Designing an antibody Fv against CyaY

The target is CyaY from Pajaroellobacter abortibovis, an iron donor protein of the frataxin family. Its sequence is: MGRDMESIIYDRRVEDVFRRLDKGLEKVDCSLVDYNREEDVVKMTFRNGKQCVLNTRRAASQIWLAARAKGWHFSYDEASGQWIDGKHGRMELFSTIASIVQEESGLVLQWGE

The site lies mostly on beta strands and a connecting loop, with helices contributing at the edges. The binder is an antibody Fv, a pair of heavy and light variable domains, which starts as: VH: QVQLVQSGAEVRKPGASVKVSCKASGDSFSESSFSWVRQAPGQGLEWMGGIILINGRTNYAQAFQGRVTITANESTSTAYMELSSLRSEDTAIYYCARHNVLNLGRDYWGAGTLVTVSS VL: DIQMTQSPSTLSASIGDRVTITCRASEGISKGLAWYQQKPGKAPKLLIYKASKLKSGAPSRFSGSGSGTDFTLTISSLQPDDFATYYCQQRYFAPRTFGGGTKLEIK

A model of the two together, with the target as the first chain:
Amino acid sequence: MGRDMESIIYDRRVEDVFRRLDKGLEKVDCSLVDYNREEDVVKMTFRNGKQCVLNTRRAASQIWLAARAKGWHFSYDEASGQWIDGKHGRMELFSTIASIVQEESGLVLQWGE
Amino acid sequence: QVQLVQSGAEVRKPGASVKVSCKASGDSFSESSFSWVRQAPGQGLEWMGGIILINGRTNYAQAFQGRVTITANESTSTAYMELSSLRSEDTAIYYCARHNVLNLGRDYWGAGTLVTVSS
Amino acid sequence: DIQMTQSPSTLSASIGDRVTITCRASEGISKGLAWYQQKPGKAPKLLIYKASKLKSGAPSRFSGSGSGTDFTLTISSLQPDDFATYYCQQRYFAPRTFGGGTKLEIK
Repeated sequence: MGRDMESIIYDRRVEDVFRRLDKGLEKVDCSLVDYNREEDVVKMTFRNGKQCVLNTRRAASQIWLAARAKGWHFSYDEASGQWIDGKHGRMELFSTIASIVQEESGLVLQWGE
Repeated sequence: QVQLVQSGAEVRKPGASVKVSCKASGDSFSESSFSWVRQAPGQGLEWMGGIILINGRTNYAQAFQGRVTITANESTSTAYMELSSLRSEDTAIYYCARHNVLNLGRDYWGAGTLVTVSS
Repeated sequence: DIQMTQSPSTLSASIGDRVTITCRASEGISKGLAWYQQKPGKAPKLLIYKASKLKSGAPSRFSGSGSGTDFTLTISSLQPDDFATYYCQQRYFAPRTFGGGTKLEIK
């Protein structure tokens, strides 16, 4: 009940991420990208059998992404309003996912409006 | 082959707590999600809560928030559910279920643990 | 919590019948729906996941359909082993939620 405000804000920001992923991927041909979400774990499976897995790391206020022998740890950047992984030259979450999807399936994703 | 072995039947008085264990064997424990589901006599299935082992996240149904605690011990491959402030309405069979979050068709259930709450 | 409304609550049918059970979610859950079969004294058994994927080893007479809010479980030709209670469960949002169940009885 009396939850930490930081945790509440994190949960709402994560839910926004999931809604945007749903909007961008839900109607894609599943033979190109098989998009699955259960709770706070998302898995994308491509025709070649490769996978991209996204999950939340609530204790660190991060979103973690794993694909093709690489891992990203995105943190919310207050100034830009974006989820940023500083370890890879400030890569942004949605552009990183779009790049992975394009590389593995050829599909060019359009995020948002 | 995955098996889930649950702890034995329990009898408790109103106001007490009960802790049910669920020991898993087989597949990778860390890829699992564990759920606790109860079923009162003659009633339907009621999801109580679960834990996702990839990130340690717990979630509880609103009806059990504040009374249920779900934990897991990776070294013993055991999940636990503790229900406090017991009432006679909590008399039910309590199932644990193990799901693989990376292979959605892998779904395994324990045989259930009867918890009886009576004065 | 997402409410799952399952209907009918009880269904009487004969061997050989085509049986349809429905489940409606209070919000869109994409294809994050599972169907379970439960016989008296036994744990539930997964039949269908991701709305339409048949669990390995489940009889091919079971099929699932739907996306978003409306879902259907169909048994194409009812067999004696199919008399049981069936539950839908949404797995898309936390917390997960079950429908109220459908008891399938011999007519």

Binder residues carry H: or L: for the heavy or light chain, and target residues have no prefix. Numbering is sequential along each chain. All structures and binding outcomes here are computed predictions, with no experiments behind them.

At the center of the site is an acidic run, Glu38, Glu39 and Asp40, met in the starting model by L:Arg91, L:Arg96 and H:Arg57. H:Ile52 and H:Leu102 rest on Val41 and Val53 respectively. Each variant is built on the best design so far and compared with it, and only improvements are carried forward.

What does H:Gly56→Asp do in CDR-H2?

Prediction: Binding is expected to improve. The glycine has no lasting contact, while the aspartate just reaches the target's Arg57. Attraction between their opposite charges may help, but the contact is faint and H:Arg57 loses its salt bridge to Asp40, so the explanation is incomplete. The mutation is kept.

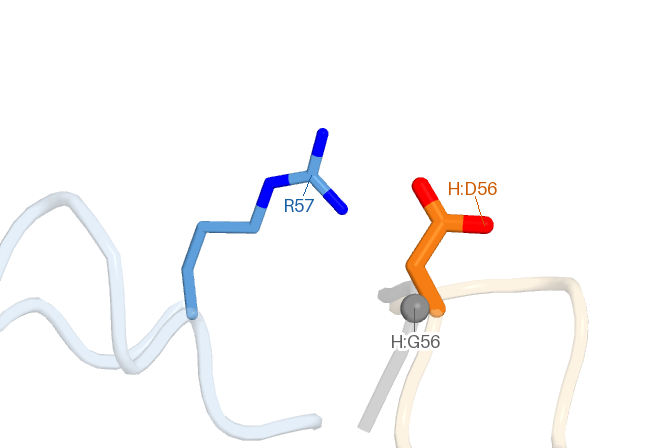
H:Gly56→Asp near the target's Arg57, with the old residue gray, the new one orange and target residues blue. Dashes in these pictures mark polar contacts in a single prediction; some don't hold up in repeat predictions, and the text doesn't count them.

How does H:Leu102→Gln/L:Ser30→Asn fare?

Prediction: The pair is expected to hurt. In CDR-H3, H:Leu102 lies against Lys43 and Val53, and its backbone hydrogen-bonds to Lys43. The variant docks differently, with the glutamine at Leu107, Val108 and Gln110, while position L:30 in CDR-L1 switches its hydrogen bond from Glu26 to Asp34. Losing a hydrophobic anchor may cause the shift, though neither mutation is tested alone.

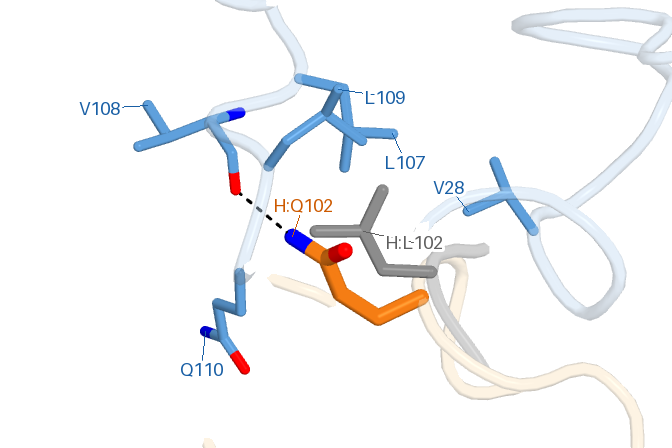
H:Leu102→Gln with Leu107, Val108 and Gln110, the earlier binder overlaid on the variant.

What about H:Ile54→Tyr/H:Leu102→Val/L:Phe93→Tyr?

Prediction: Modelled binding is greatly reduced, and no reliable complex emerges. Beforehand, H:Ile54 grazes the target's Asn55 and Arg57, and L:Phe93 grazes Arg37 and Glu39. Valine may be too short to replace the leucine's packing, or tyrosine too bulky at H:54.

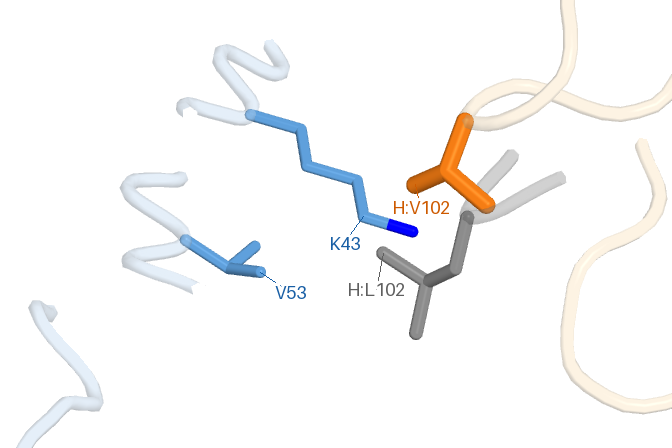
H:Leu102→Val with Lys43 and Val53.

What happens with H:Asn55→Tyr alone?

Prediction: The computed effect is strongly negative, leaving the binder's placement uncertain. This CDR-H2 asparagine hydrogen-bonds to Asp40 and to both the side chain and backbone of Thr56. A compact amide can donate and accept such bonds at close range, a geometry that tyrosine's large ring probably cannot reproduce.

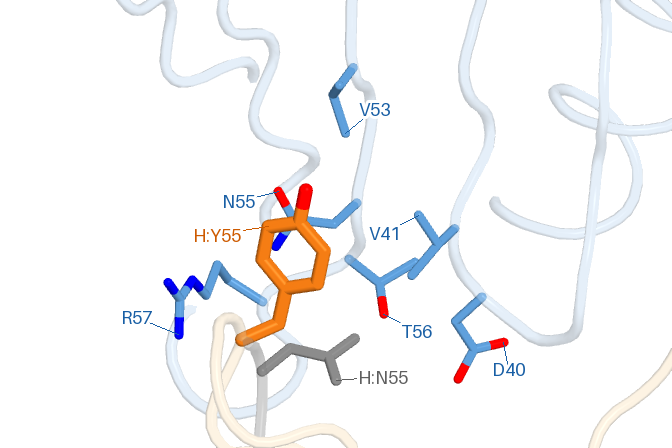
H:Asn55→Tyr among target residues including Asp40, Val41 and Thr56.

Where does H:Ile54→Leu/H:Asp56→Asn/L:Arg96→Gly lead?

Prediction: Modelled binding is reduced. The leucine gains packing against the target's Val41 and Asn55, but H:Asn56 no longer reaches Arg57. In CDR-L3, glycine gives up the arginine's salt bridges to Glu38 and Glu39, and L:Tyr92 loses a hydrogen bond to Arg37. Those losses plausibly outweigh the new packing.

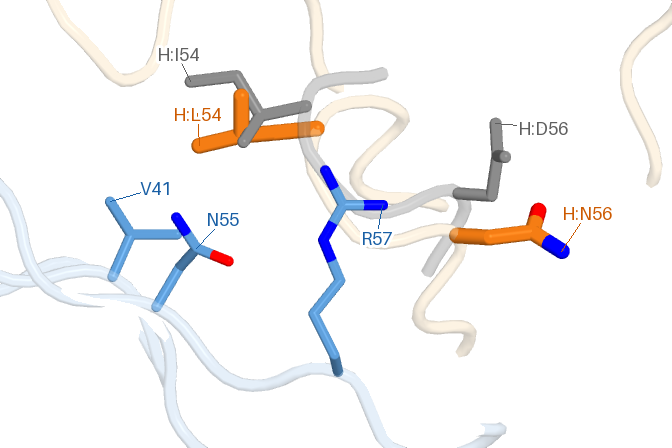
H:Ile54→Leu/H:Asp56→Asn with the target's Val41, Asn55 and Arg57.

How does H:Ile54→Trp behave?

Prediction: It is expected to hurt badly, and the model finds no convincing way to dock the variant. The isoleucine only brushes the target, but light contact need not mean spare room. The largest aromatic side chain may simply not fit here.

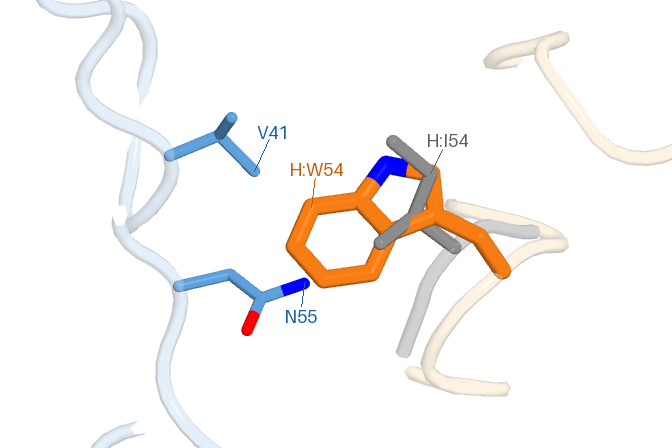
H:Ile54→Trp overlaid on the earlier pose, beside the target's Val41 and Asn55.

What is the effect of L:Arg96→Tyr?

Prediction: Computed binding is about unchanged. Tyrosine gives up the salt bridges to Glu38 and Glu39 but leans against Glu39. Meanwhile H:Ser33 gains a hydrogen bond to Glu39, and H:Arg57 pairs with Asp11 and Asp40, while L:Lys50 and H:Leu102 lose some contacts. The trades appear to cancel, so a positive charge at L:96 seems dispensable. The arginine stays.

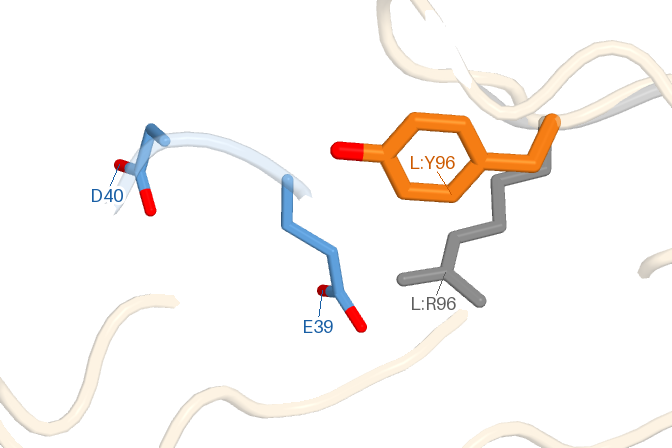
L:Arg96→Tyr with Glu39 and Asp40, the earlier binder overlaid on the variant.

And H:Ile54→Val/L:Ser30→Asn/L:Tyr92→Asp?

Prediction: Little change in binding is expected. In CDR-L3, L:Tyr92 hydrogen-bonds to Asp22 and Arg37. Its replacement stays against Arg37 and bonds to it through the backbone, but brings a negative charge close to Asp22. New contacts may compensate: the H:Val54 backbone bonds to the target's Arg57, and H:Arg57 pairs with Asp11. L:Asn30 trades the serine's Glu26 bond for packing against Asp22.

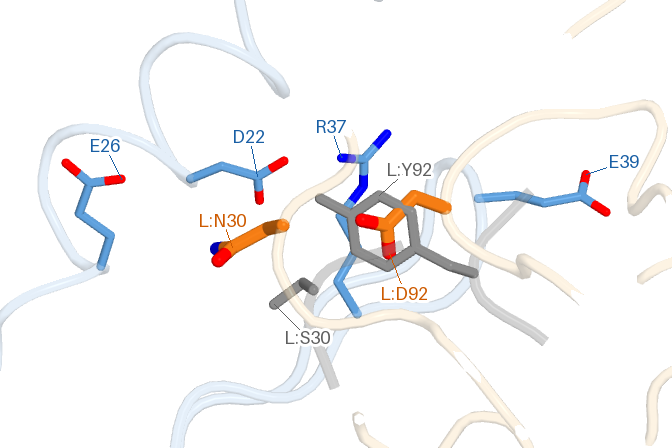
L:Tyr92→Asp/L:Ser30→Asn with Asp22, Glu26, Arg37 and Glu39.

What comes of H:Gly105→Asp/L:Tyr92→Lys/L:Phe93→Tyr?

Prediction: Modelled binding is greatly improved. L:Lys92 forms salt bridges with both Asp22 and Glu26, while preserving the backbone bond to Glu39 and the packing against Arg37, despite that neighbor's like charge. L:Tyr93 also settles onto Arg37, whereas H:Asp105, like the glycine before it, makes no steady contact. The salt bridges are an appealing explanation, but the mutations arrive together, so none can take sole credit. All three are kept.

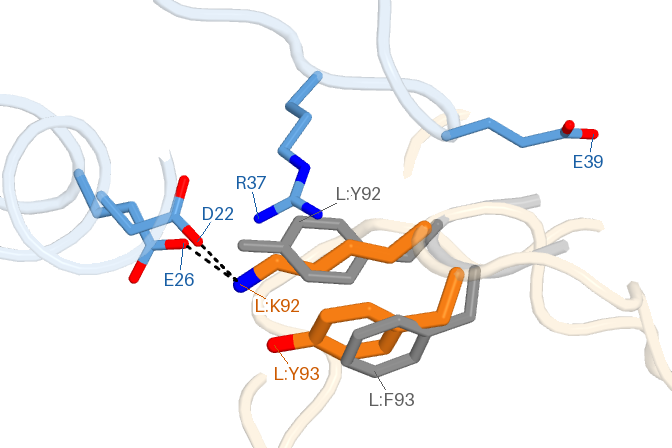
L:Tyr92→Lys/L:Phe93→Tyr with Asp22, Glu26, Arg37 and Glu39.

How does H:Asp56→Gly/H:His99→Asn/L:Lys92→Asn compare?

Prediction: The computed effect is roughly neutral. L:Asn92 holds on to Arg37 but lacks the lysine's salt bridges, and H:Gly56 drops the faint contact with the target's Arg57. In CDR-H3, H:Asn99 keeps the histidine's hydrogen bond to Glu38, and H:Val101 gains packing against Glu38 and Val41. That packing may offset the losses, and it suggests the lysine is not the only route to a comparable interface.

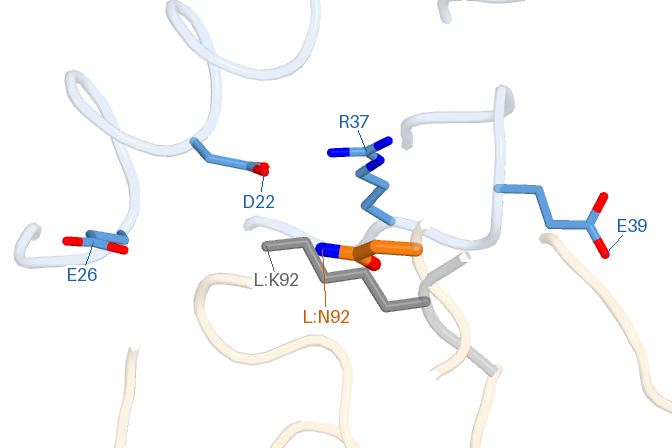
L:Lys92→Asn beside Asp22, Glu26, Arg37 and Glu39.

What about H:Ser28→Thr/H:Asp105→Gly/L:Lys92→Gln?

Prediction: This combination is expected to hurt. Glutamine offers a hydrogen bond to Asp22 in place of the salt bridges to Asp22 and Glu26, and new contacts with Tyr35 and Asn36 elsewhere do not make up the difference. Neither heavy-chain position steadily touches the target, before or after. The lost charge may matter, but the variant with neutral L:Asn92 holds level, so indirect heavy-chain effects are also possible.

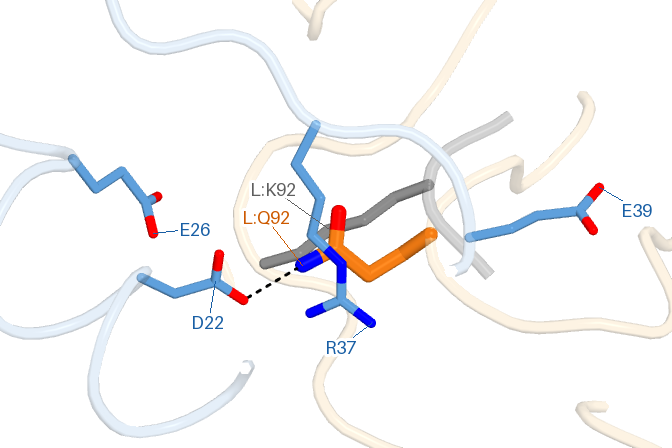
L:Lys92→Gln beside Asp22, Glu26, Arg37 and Glu39.

What follows from H:Ile52→Phe/L:Lys92→Asp/L:Arg96→Trp?

Prediction: Computed binding is sharply reduced, with no trustworthy docking arrangement. The variant removes positive side chains facing Asp22, Glu26 and Glu39, adds a negative one, and enlarges the CDR-H2 residue lying against Glu39 and Val41. Earlier variants tolerate aspartate at L:92 and an aromatic ring at L:96, so the cause may be the added bulk or the combined charge change.

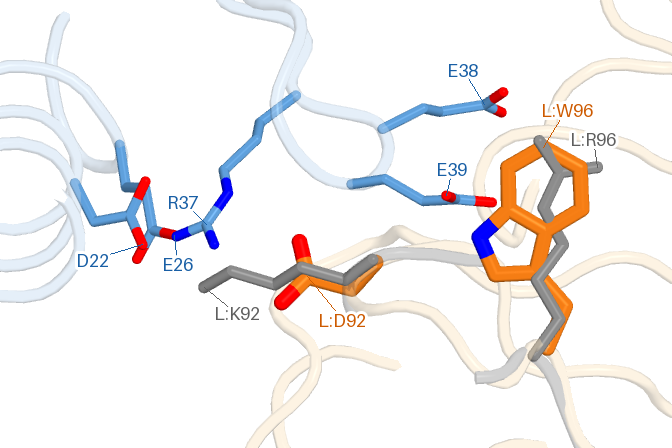
L:Lys92→Asp/L:Arg96→Trp overlaid on the earlier pose, with Asp22, Glu26, Glu38 and Glu39.

How does H:Ile52→Val/H:Leu104→Phe/L:Tyr93→His fare?

Prediction: The expected effect is strongly negative. The shorter H:Val52 hardly reaches Glu39 and Val41, and L:His93 only skims Arg37. In CDR-H3, H:Phe104 adds Asn36 to the leucine's contact with Glu38, but H:Asn55 loses its bonds to Asp40 and the Thr56 backbone, and H:Leu102 loses its packing against Lys43. The interface seems to loosen in several places at once.

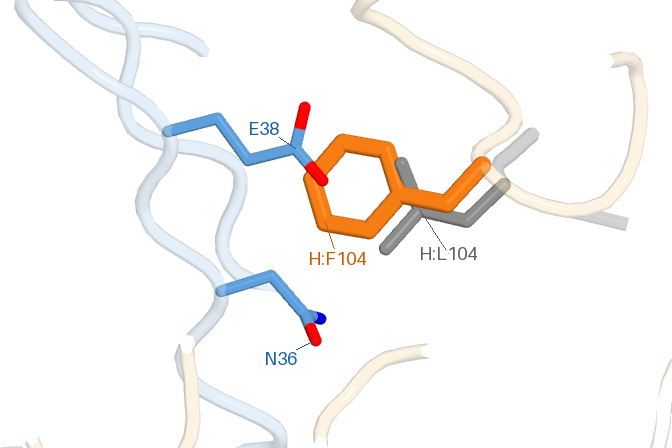
H:Leu104→Phe with Asn36 and Glu38.

What does H:His99→Asn/L:Ser30→Gly do?

Prediction: The pair is expected to help. Here H:Asn99 gives up the histidine's hydrogen bond to Glu38, and L:Gly30 only grazes Glu26, which the serine rests against. The one gain is H:Val101 packing against Glu38, also seen in the earlier H:Asn99 variant. A smaller residue may let CDR-H3 settle closer, though the contacts do not clearly explain the result. Both mutations are kept.

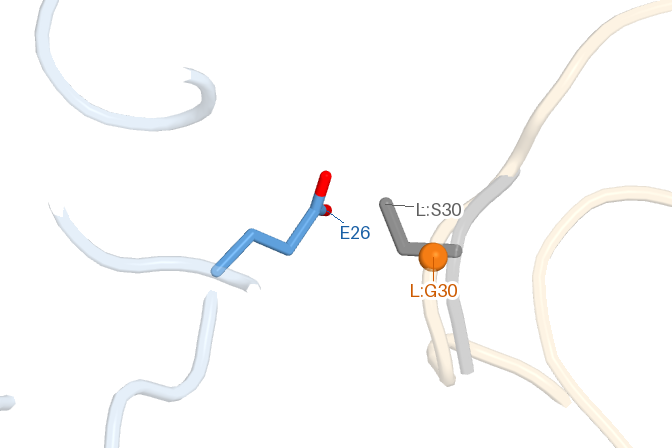
L:Ser30→Gly beside Glu26.

And H:Ile54→Phe/L:Arg91→Tyr?

Prediction: Modelled binding is much reduced. In CDR-L3, tyrosine preserves the packing against Glu38 and the backbone bond to Glu39, but cannot form the arginine's salt bridge with Glu38. H:Phe54 lies against the target's Val41 and Asn55, losing the backbone bond that the isoleucine now makes to Arg57. Either loss could be responsible.

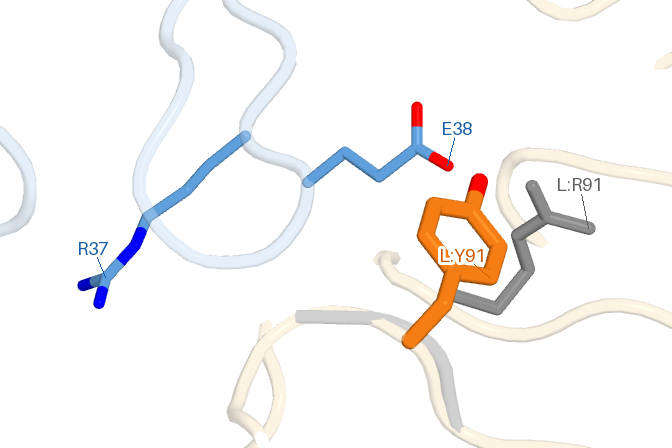
L:Arg91→Tyr with Arg37 and Glu38.

What happens with H:Ile54→Gln/H:Leu102→Asp?

Prediction: The variant is expected to hurt severely, and it cannot be placed on the target with confidence. Both mutations replace hydrophobic side chains with polar ones. Although aspartate could in principle pair with Lys43, it probably cannot replace leucine's packing against Val53 and the lysine's hydrocarbon stem. The glutamine's share is unknown.

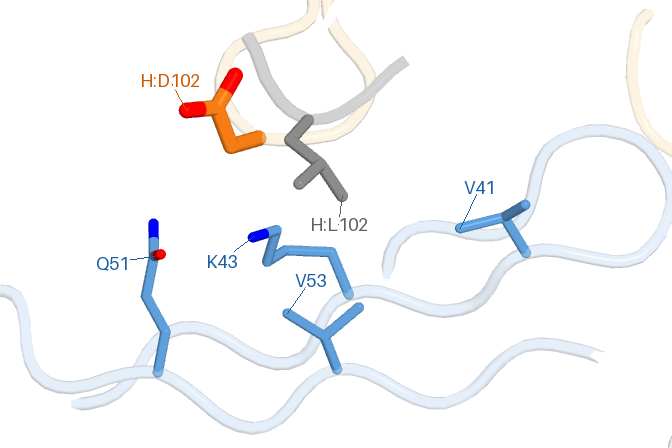
H:Leu102→Asp with Val41, Lys43, Gln51 and Val53.

The best design overall carries H:Gly56→Asp/H:His99→Asn/H:Gly105→Asp/L:Ser30→Gly/L:Tyr92→Lys/L:Phe93→Tyr. Its interface is confidently modelled, and its predicted binding is greatly improved over the start. Its sequence is: VH: QVQLVQSGAEVRKPGASVKVSCKASGDSFSESSFSWVRQAPGQGLEWMGGIILINDRTNYAQAFQGRVTITANESTSTAYMELSSLRSEDTAIYYCARNNVLNLDRDYWGAGTLVTVSS VL: DIQMTQSPSTLSASIGDRVTITCRASEGIGKGLAWYQQKPGKAPKLLIYKASKLKSGAPSRFSGSGSGTDFTLTISSLQPDDFATYYCQQRKYAPRTFGGGTKLEIK

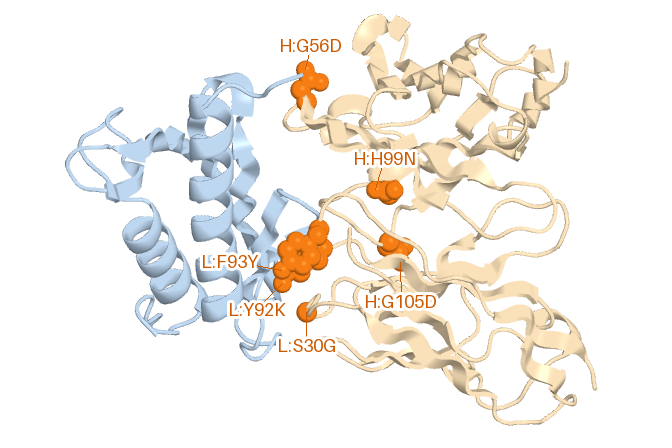
The final complex, with CyaY pale blue, the binder pale orange and side chains that differ from the start as orange spheres.

Against this target, the predictions favor positive side chains facing the acidic surface: L:Arg91 and L:Arg96 at Glu38 and Glu39, H:Arg57 at Asp40, L:Lys50 at Asp34, and L:Lys92 between Asp22 and Glu26. The charges at L:92 and L:96 appear replaceable when other contacts compensate. The models also favor a compact amide at H:55 to bond with Asp40 and Thr56, tyrosine at L:93 against Arg37, and aliphatic side chains at H:52, H:101, H:102 and H:104 to cover Val41, Val53 and the stems of their charged neighbors.

They disfavor aromatic rings at H:54 and H:55, where single mutations give the clearest evidence. Replacing H:Ile52, H:Leu102 or L:Arg91, or cutting L:96 down to glycine, also looks best avoided, although each is tested only alongside other mutations.